A lone tyrosine, its aromatic ring and hydroxyl set among leucines, valines and alanines on a helical surface, was the most distinctive residue of this site. It belonged to the target, the ATP:dephospho-CoA triphosphoribosyl transferase from Gammaproteobacteria; the chain shown may be only one domain of the protein.

Target sequence: MTGLPSQHNNVRGQIATAYRHACLSELDALKPGNVHRFSDGHGMTLEDFITSANVSAEPLTTLELGLGERIYKAVEATHEAVGCNTNLGILMLCAPLIQAAYDRSLHPGALRDKLGRVLLEVDAKQMEWLFRAIRLAAPAGLGQSDKHDVFKTPSAGLIEVMAHAADRDQIARQYATGFADLFDFALPRLRSYEARWQCKEWAVTGLFLSLLAHFPDTHIQRKQGLYKAVATSLHAADLVEGLFQAEMPEHYQLRLLQADSEFKREGVNPGTSADLTVATLFISYLESMHSAFEQNAGFTRVRDSRPEEVGIRS

The binder was a 66-residue minibinder of three helices.

Starting binder sequence: MSREKLFEYFRPWFRFFRRLFSKFDDDDFRKLFYDVLIQLYRDHKDFFSRFFDDFDDFLRFLRELR

Predicted starting complex, target first:
Amino acid sequence: MTGLPSQHNNVRGQIATAYRHACLSELDALKPGNVHRFSDGHGMTLEDFITSANVSAEPLTTLELGLGERIYKAVEATHEAVGCNTNLGILMLCAPLIQAAYDRSLHPGALRDKLGRVLLEVDAKQMEWLFRAIRLAAPAGLGQSDKHDVFKTPSAGLIEVMAHAADRDQIARQYATGFADLFDFALPRLRSYEARWQCKEWAVTGLFLSLLAHFPDTHIQRKQGLYKAVATSLHAADLVEGLFQAEMPEHYQLRLLQADSEFKREGVNPGTSADLTVATLFISYLESMHSAFEQNAGFTRVRDSRPEEVGIRS
Amino acid sequence: MSREKLFEYFRPWFRFFRRLFSKFDDDDFRKLFYDVLIQLYRDHKDFFSRFFDDFDDFLRFLRELR
Repeated sequence: MTGLPSQHNNVRGQIATAYRHACLSELDALKPGNVHRFSDGHGMTLEDFITSANVSAEPLTTLELGLGERIYKAVEATHEAVGCNTNLGILMLCAPLIQAAYDRSLHPGALRDKLGRVLLEVDAKQMEWLFRAIRLAAPAGLGQSDKHDVFKTPSAGLIEVMAHAADRDQIARQYATGFADLFDFALPRLRSYEARWQCKEWAVTGLFLSLLAHFPDTHIQRKQGLYKAVATSLHAADLVEGLFQAEMPEHYQLRLLQADSEFKREGVNPGTSADLTVATLFISYLESMHSAFEQNAGFTRVRDSRPEEVGIRS
Repeated sequence: MSREKLFEYFRPWFRFFRRLFSKFDDDDFRKLFYDVLIQLYRDHKDFFSRFFDDFDDFLRFLRELR
């Protein structure tokens, strides 16, 4: 009956595919200290993360849910399927991007502007859902009374609440700044490394190391202290500079695998840096999808039989 | 890697940790941060010897952090 294909249904599927591809592409890349297809770590397996990406996609992309509900239902689905928190940071970073991506009314830069609006417009009910999600995913680690006292202020918006944690939590910092580190630092580097190496996996490795080198990992800082976080950043700086100096990145792979083993032996997990890497990939895929959609909006000869990568424009 | 590149890493670390310890006065914070970097130097002498002749040279470099 309807002469117009449902763009929301097509867009939901495309966003869900982009989300899963960002998660899976990140897992395919060598990331010292973190879980990747070359090595498990920290009591979690590659299969746990693959399952997490697959089961979380549906609740994250459900059209009628507010921000907090998306995150809560995705944490719930992940916990039911895997039995632990593998991905809270990924869910917190990707959910507002998903919500922003549904608004198809704008031109270049629109995703970032829409994201800012999404974060500003979260109401008290959705903030309660978000706090429930954090409690479900991390029940032992919250220091409940102090954080909850800050979050009890009835008039505080999400951005103000996150600003209180931003100095010690990089996910909170992205919320407080409209994802500034990802848009202004990470995304340009991802694009540059893709052009340099013409290999997605090496570009992701370079991005991960760059993030870890420039932004001491707040997961490491909380678990092992300031010195370990800074020492890990120094190691990442040495690794990424060595990777750039190699004639081909493959020649540096053994050094990266050695660093991976060393970090895992020391219990060092740059989980925040990995979460930021996924989110940056997702932003890149969303912007490529949006750009291609805009360029083809006047006429479509869509073929669904191709095994397509998400369209990537550098 | 050059000293300039190393400075490009230390400066954002300084600013990040200044925020993390925003309750410290400037003197206490600087002592904390410099103690961390001095310990890095001691634990990673092979790395730092690529950039600095000796410990005094490293200390002069640290004074340029803002």

That tyrosine is target Tyr227. In the starting model, binder Leu40 and Gln39 lay against it and binder Asp43 hydrogen-bonded to it. Binder Trp13 reached target Pro216, Val230, Ser233 and Leu234, and also hydrogen-bonded to the backbone of target Ala213. Charged contacts lay towards the edges, with binder Lys5 paired with target Glu241 and binder Arg50 with target Asp238. All structures and binding changes described here were computed by a prediction model; none was measured in a laboratory.

The first trial made the mutation Ile38Lys in binder helix 2, where the isoleucine had no steady contact with the target. Annotation for the binder: Ile38Lys was predicted to make it bind the target far worse, and the working design was kept. The model placed the variant without confidence, so no new contacts could be read. A likely reason is that a charged side chain was poorly tolerated at a position where a greasy one had supported the binder's own fold.

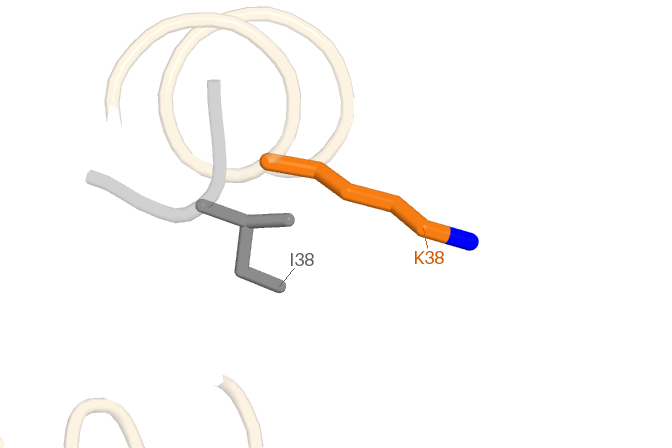
Ile38Lys, with the old side chain in gray and the new one in orange; no target residue, which would be blue, is close enough to be drawn. The close-ups each come from a single predicted structure, whose polar contacts are dashed; a bond that most other predictions lack is treated as absent in the text.

The next trial made Val36Leu, also in helix 2, where the valine only grazed target Tyr227 and Val230. What happened to predicted binding with Val36Leu was that it stayed about level, and the mutation was not carried forward. The leucine rested against target Leu226 and Val230, while binder Leu20 lost its contact with target Arg168. The exchange of one greasy side chain for a larger one probably brought too little net gain to matter.

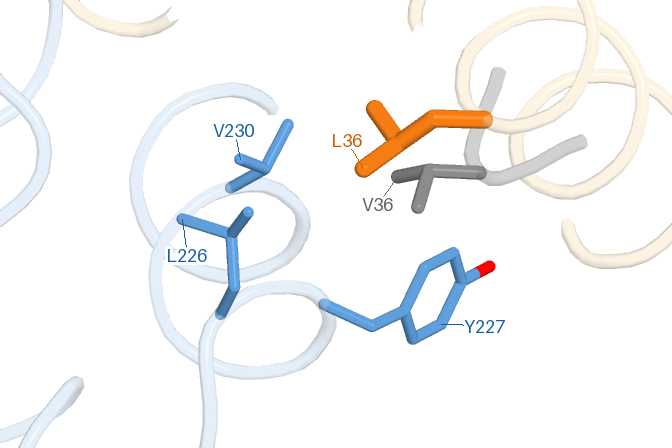
Val36Leu beside target Leu226, Tyr227 and Val230.

Phe10Gln followed in helix 1, at a phenylalanine with no steady target contact. Predicted affinity after Phe10Gln stood far below that of the working design, which remained unchanged. The variant's placement was again too uncertain to interpret. The loss may reflect a polar side chain replacing an aromatic one that helped hold the helices together.

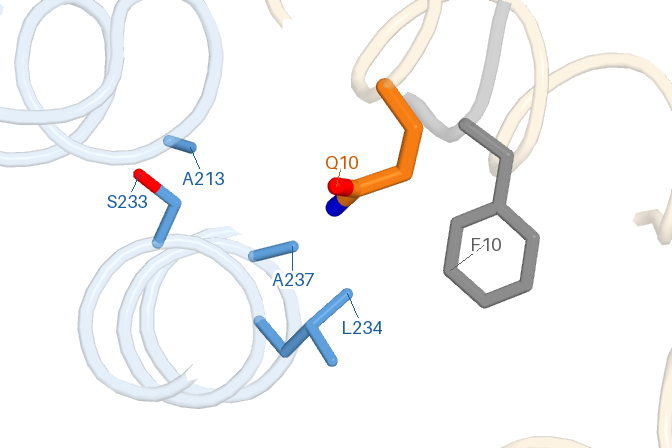
Phe10Gln, with target Ala213, Ser233, Leu234 and Ala237 nearby.

Two mutations were then combined, Leu40Glu in helix 2 and Phe47Leu in helix 3. Leu40 had covered target Tyr227 and Ala231, and Phe47 had lain against target Leu234 and Asp238. The double variant was expected to bind the target far less tightly than the working design, and neither mutation was kept. No reliable contacts were modelled. Glutamate would place a charge on a largely greasy patch, but the trial could not divide the loss between the two positions.

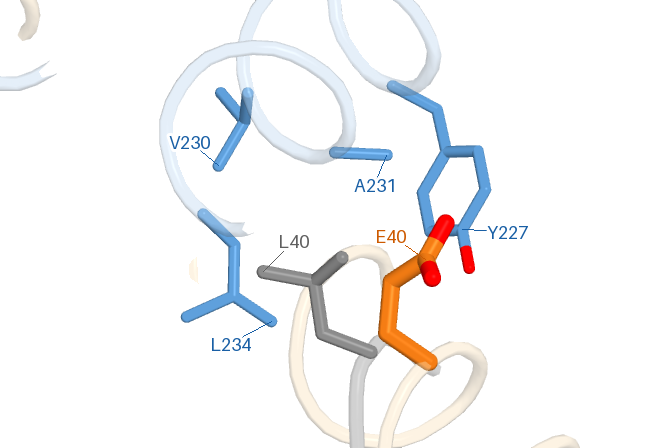
Leu40Glu laid onto the earlier pose, near target Tyr227, Val230, Ala231 and Leu234.

Leu40Tyr was tried alone at the same leucine, which still covered target Tyr227 and Ala231. Looking at Leu40Tyr, the predicted binding verdict was plainly unfavorable, and leucine was retained. The tyrosine touched target Tyr227, Ala231 and Leu234; elsewhere, binder Phe10 gained a contact with target Leu234 and binder Arg19 a salt bridge with target Asp167, while binder His44 lost target Leu234. These contacts did not explain the poorer result.

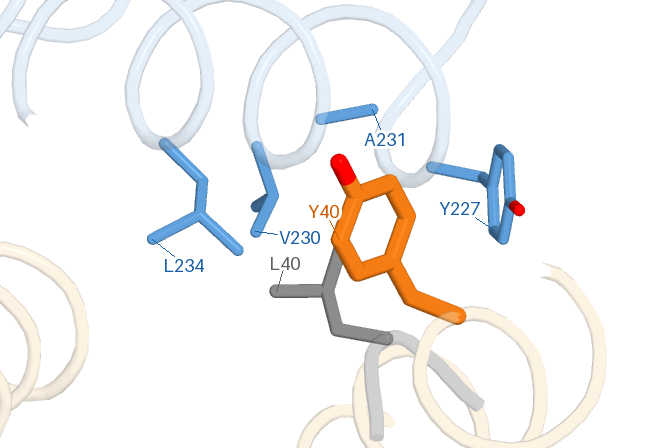
Leu40Tyr against target Tyr227, Val230, Ala231 and Leu234.

The following trial paired Phe16His with Phe17Arg in helix 1. Phe16 had lain on target Pro216 and Thr218, and Phe17 on target Leu226 and Val230. With both mutations in place, the working design was predicted to remain by far the better binder of the target, so both were dropped. His16 hydrogen-bonded to target Arg173 and also touched Phe215; Arg17 hydrogen-bonded to target Gln221 and to the backbone of Asp167. These polar contacts probably did not repay the lost greasy contacts, though the two effects could not be separated.

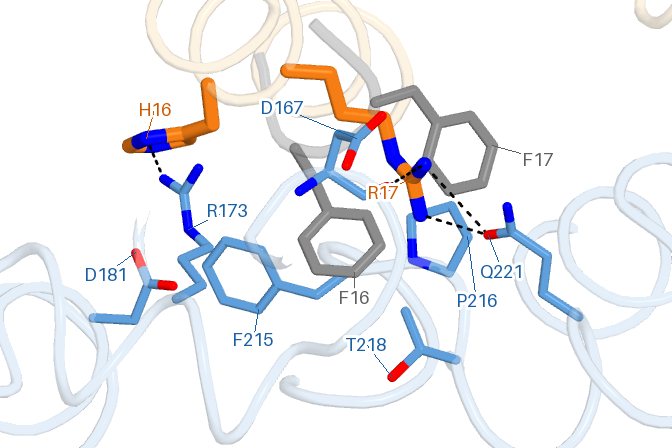
Phe16His and Phe17Arg, with target Asp167, Arg173, Phe215, Pro216, Thr218 and Gln221 among the residues drawn.

Leu20Gln was made near the end of helix 1, where the leucine lay against target Arg168. Annotation for the binder: Leu20Gln was predicted to make it bind the target better, and the variant became the working design. Gln20 hydrogen-bonded to target Gln221 and to the backbone of target Asp167, also resting against Asp167. An amide probably suited these polar neighbors better than a greasy side chain, which cannot hydrogen-bond.

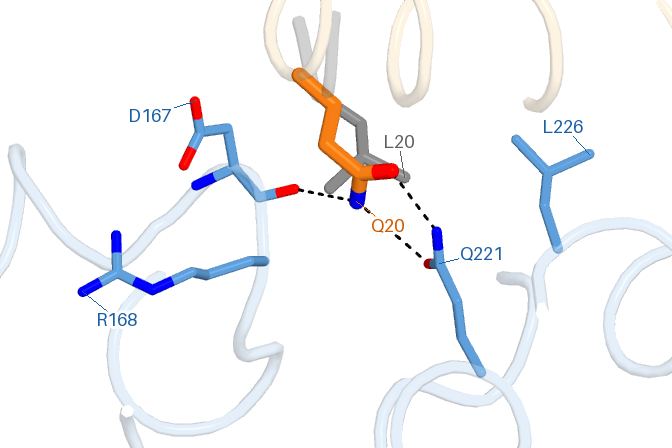
Leu20Gln near target Asp167, Arg168, Gln221 and Leu226.

With Gln20 in place, Met1Thr and Val36Asn were tried together. Met1 had touched target Glu241, and Val36 now lay against target Leu226 and Val230. What happened to predicted binding with this pair was that it fell far, and the working design was left as it was. The pose was too uncertain to supply contacts. A polar asparagine may have suited the greasy surroundings of position 36 poorly, but the contribution of Met1Thr remained unknown.

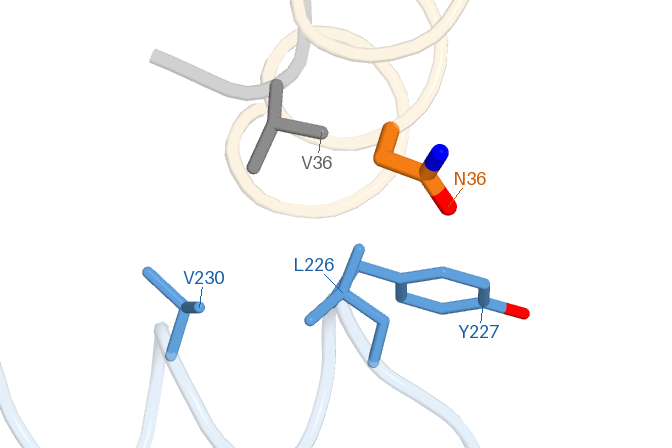
Val36Asn beside target Leu226, Tyr227 and Val230.

Phe21Gln was made in the loop after helix 1, where the phenylalanine lay against target Leu226. Predicted affinity after Phe21Gln stood clearly below that of the working design, and phenylalanine was retained. The glutamine made no steady target contact. The loss of greasy contact with Leu226 probably contributed.

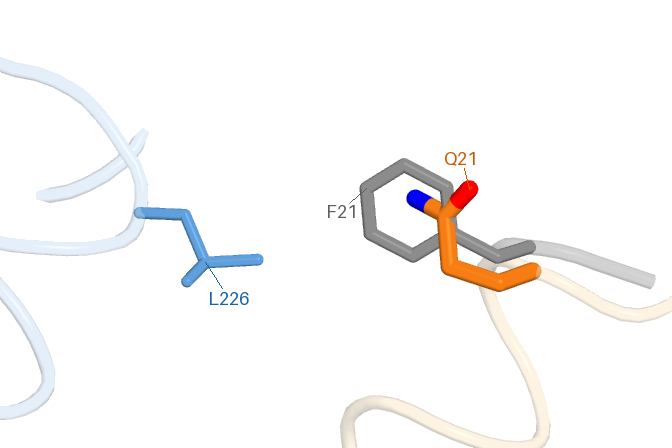
Phe21Gln and its neighbor, target Leu226.

Tyr9Lys came next in helix 1. The tyrosine had lain on target Ala213 and Ala237 and hydrogen-bonded to target Glu241. The Tyr9Lys variant was expected to bind the target less tightly than the working design, so the tyrosine stayed. Lys9 kept only the Ala237 contact, although Gln20 gained one with target Arg168. Despite its positive charge, the lysine was not modelled in contact with Glu241; losing the tyrosine's combined greasy and polar contacts likely cost more than was gained.

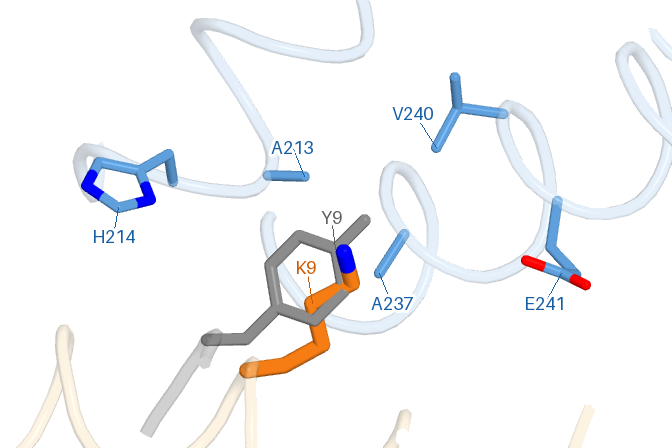
Tyr9Lys among target Ala213, His214, Ala237, Val240 and Glu241.

Pro12Ala in helix 1 was then combined with Leu37Met in helix 2. Pro12 had touched target His214, while Leu37 had no steady target contact. Looking at this pair, the predicted binding verdict was favorable, and both mutations entered the working design. Ala12 still touched His214, and Met37 only brushed target Val230. Binder Phe16 exchanged Thr218 for Gln170, Val36 gained Tyr227, and the backbone of Gln39 lost a hydrogen bond to Tyr227. Alanine generally suits a helix better than proline, which may have helped, but the gain could not be assigned to either mutation.

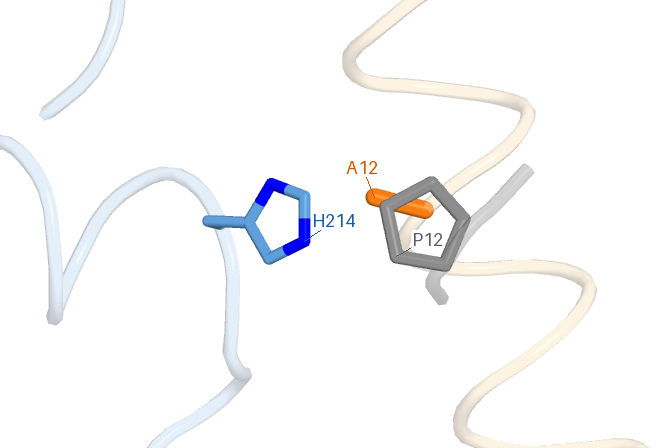
Pro12Ala beside target His214.

Leu40Phe returned to the leucine of helix 2, which now covered target Tyr227, Ala231 and Leu234. With Leu40Phe, the working design was predicted to remain the better binder of the target, and leucine was kept. Phe40 held Tyr227 and Ala231 but lost Leu234. Binder His44 also lost Leu234, Val36 lost Val230, and Phe16 lost Gln170. The larger aromatic side chain probably fitted less well here, at the expense of neighboring contacts.

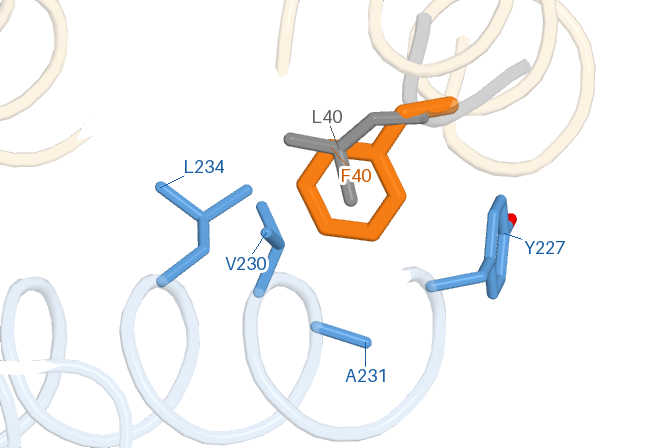
Leu40Phe near target Tyr227, Val230, Ala231 and Leu234.

Met37Trp and His44Ile were tested together. Met37 had only brushed target Val230; His44, in the loop after helix 2, had lain on target Leu234 and hydrogen-bonded to target His235. Annotation for the binder: the pair was predicted to make it bind the target worse, and neither mutation was adopted. Trp37 made fuller contact with Val230, and binder Leu32 gained Leu226, but Ile44 merely skimmed Leu234 and lost the hydrogen bond. That loss may have mattered, since isoleucine's side chain cannot hydrogen-bond, but the tryptophan's share was unresolved.

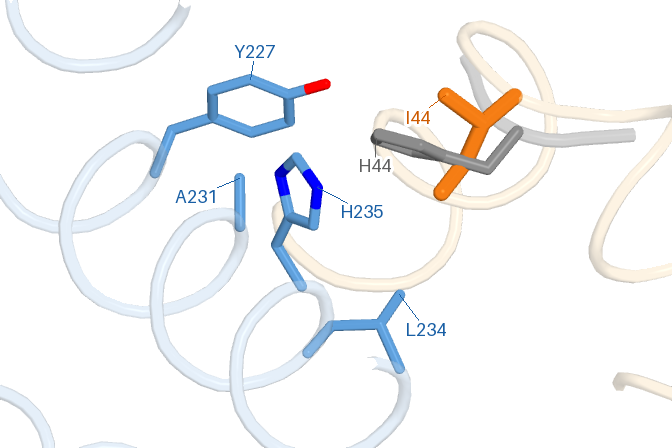
His44Ile near target Tyr227, Ala231, Leu234 and His235.

Lys5Ser and Arg19Ser were then made together in helix 1. Lys5 had lain against target Glu241, and Arg19 had sat near the like-charged target Arg173. What happened to predicted binding with this pair was that it stayed about level, and the working design was not replaced. Ser5 hardly reached Glu241, whereas Ser19 hydrogen-bonded to Arg173. Met1 gained Ala237, and Phe16 gained Arg173 and Thr218. Relief of the like-charge pair may have offset the weaker contact at Glu241, although the trial did not separate them.

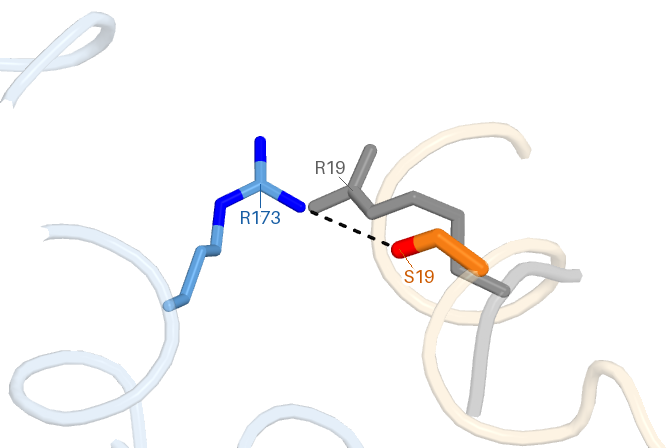
Arg19Ser beside target Arg173.

The overall best was therefore the working design carrying Leu20Gln, Pro12Ala and Leu37Met, predicted to bind far better than the starting binder.

Final binder sequence: MSREKLFEYFRAWFRFFRRQFSKFDDDDFRKLFYDVMIQLYRDHKDFFSRFFDDFDDFLRFLRELR

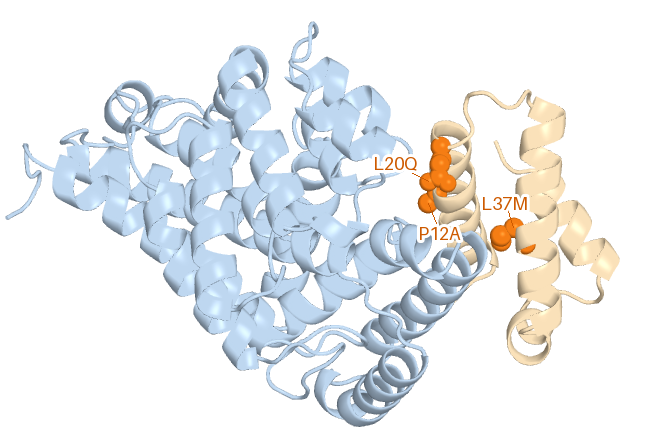
The whole final complex, with the target in pale blue, the binder in pale orange and the side chains that differ from the start as orange spheres.

For this target, the predictions favored a binder with a greasy center and polar contacts chosen to match their neighbors. Leucine at position 40, facing Tyr227, Ala231 and Leu234, was the best-supported choice: tyrosine and phenylalanine each scored worse alone, and glutamate did so in a pair. Phenylalanine at position 21 was favored against Leu226, and tyrosine at position 9 for its contacts with Ala213, Ala237 and Glu241. At position 36, valine and leucine were nearly equivalent; asparagine looked risky, but was tried only alongside another mutation. Phenylalanines at 16 and 17 appeared preferable to the histidine and arginine tried together.

Polar side chains were favored where they met polar partners, most clearly glutamine at position 20, near Asp167 and Gln221. Histidine at 44 may also be worth keeping for His235, while serine at 19 was tolerated only as part of a neutral pair. Trp13, Asp43 and Arg50 made prominent modelled contacts but were never varied, so their importance remained untested. Positions 10 and 38 were a caution that residues without steady target contact could still matter: polar or charged replacements there were predicted to be very costly.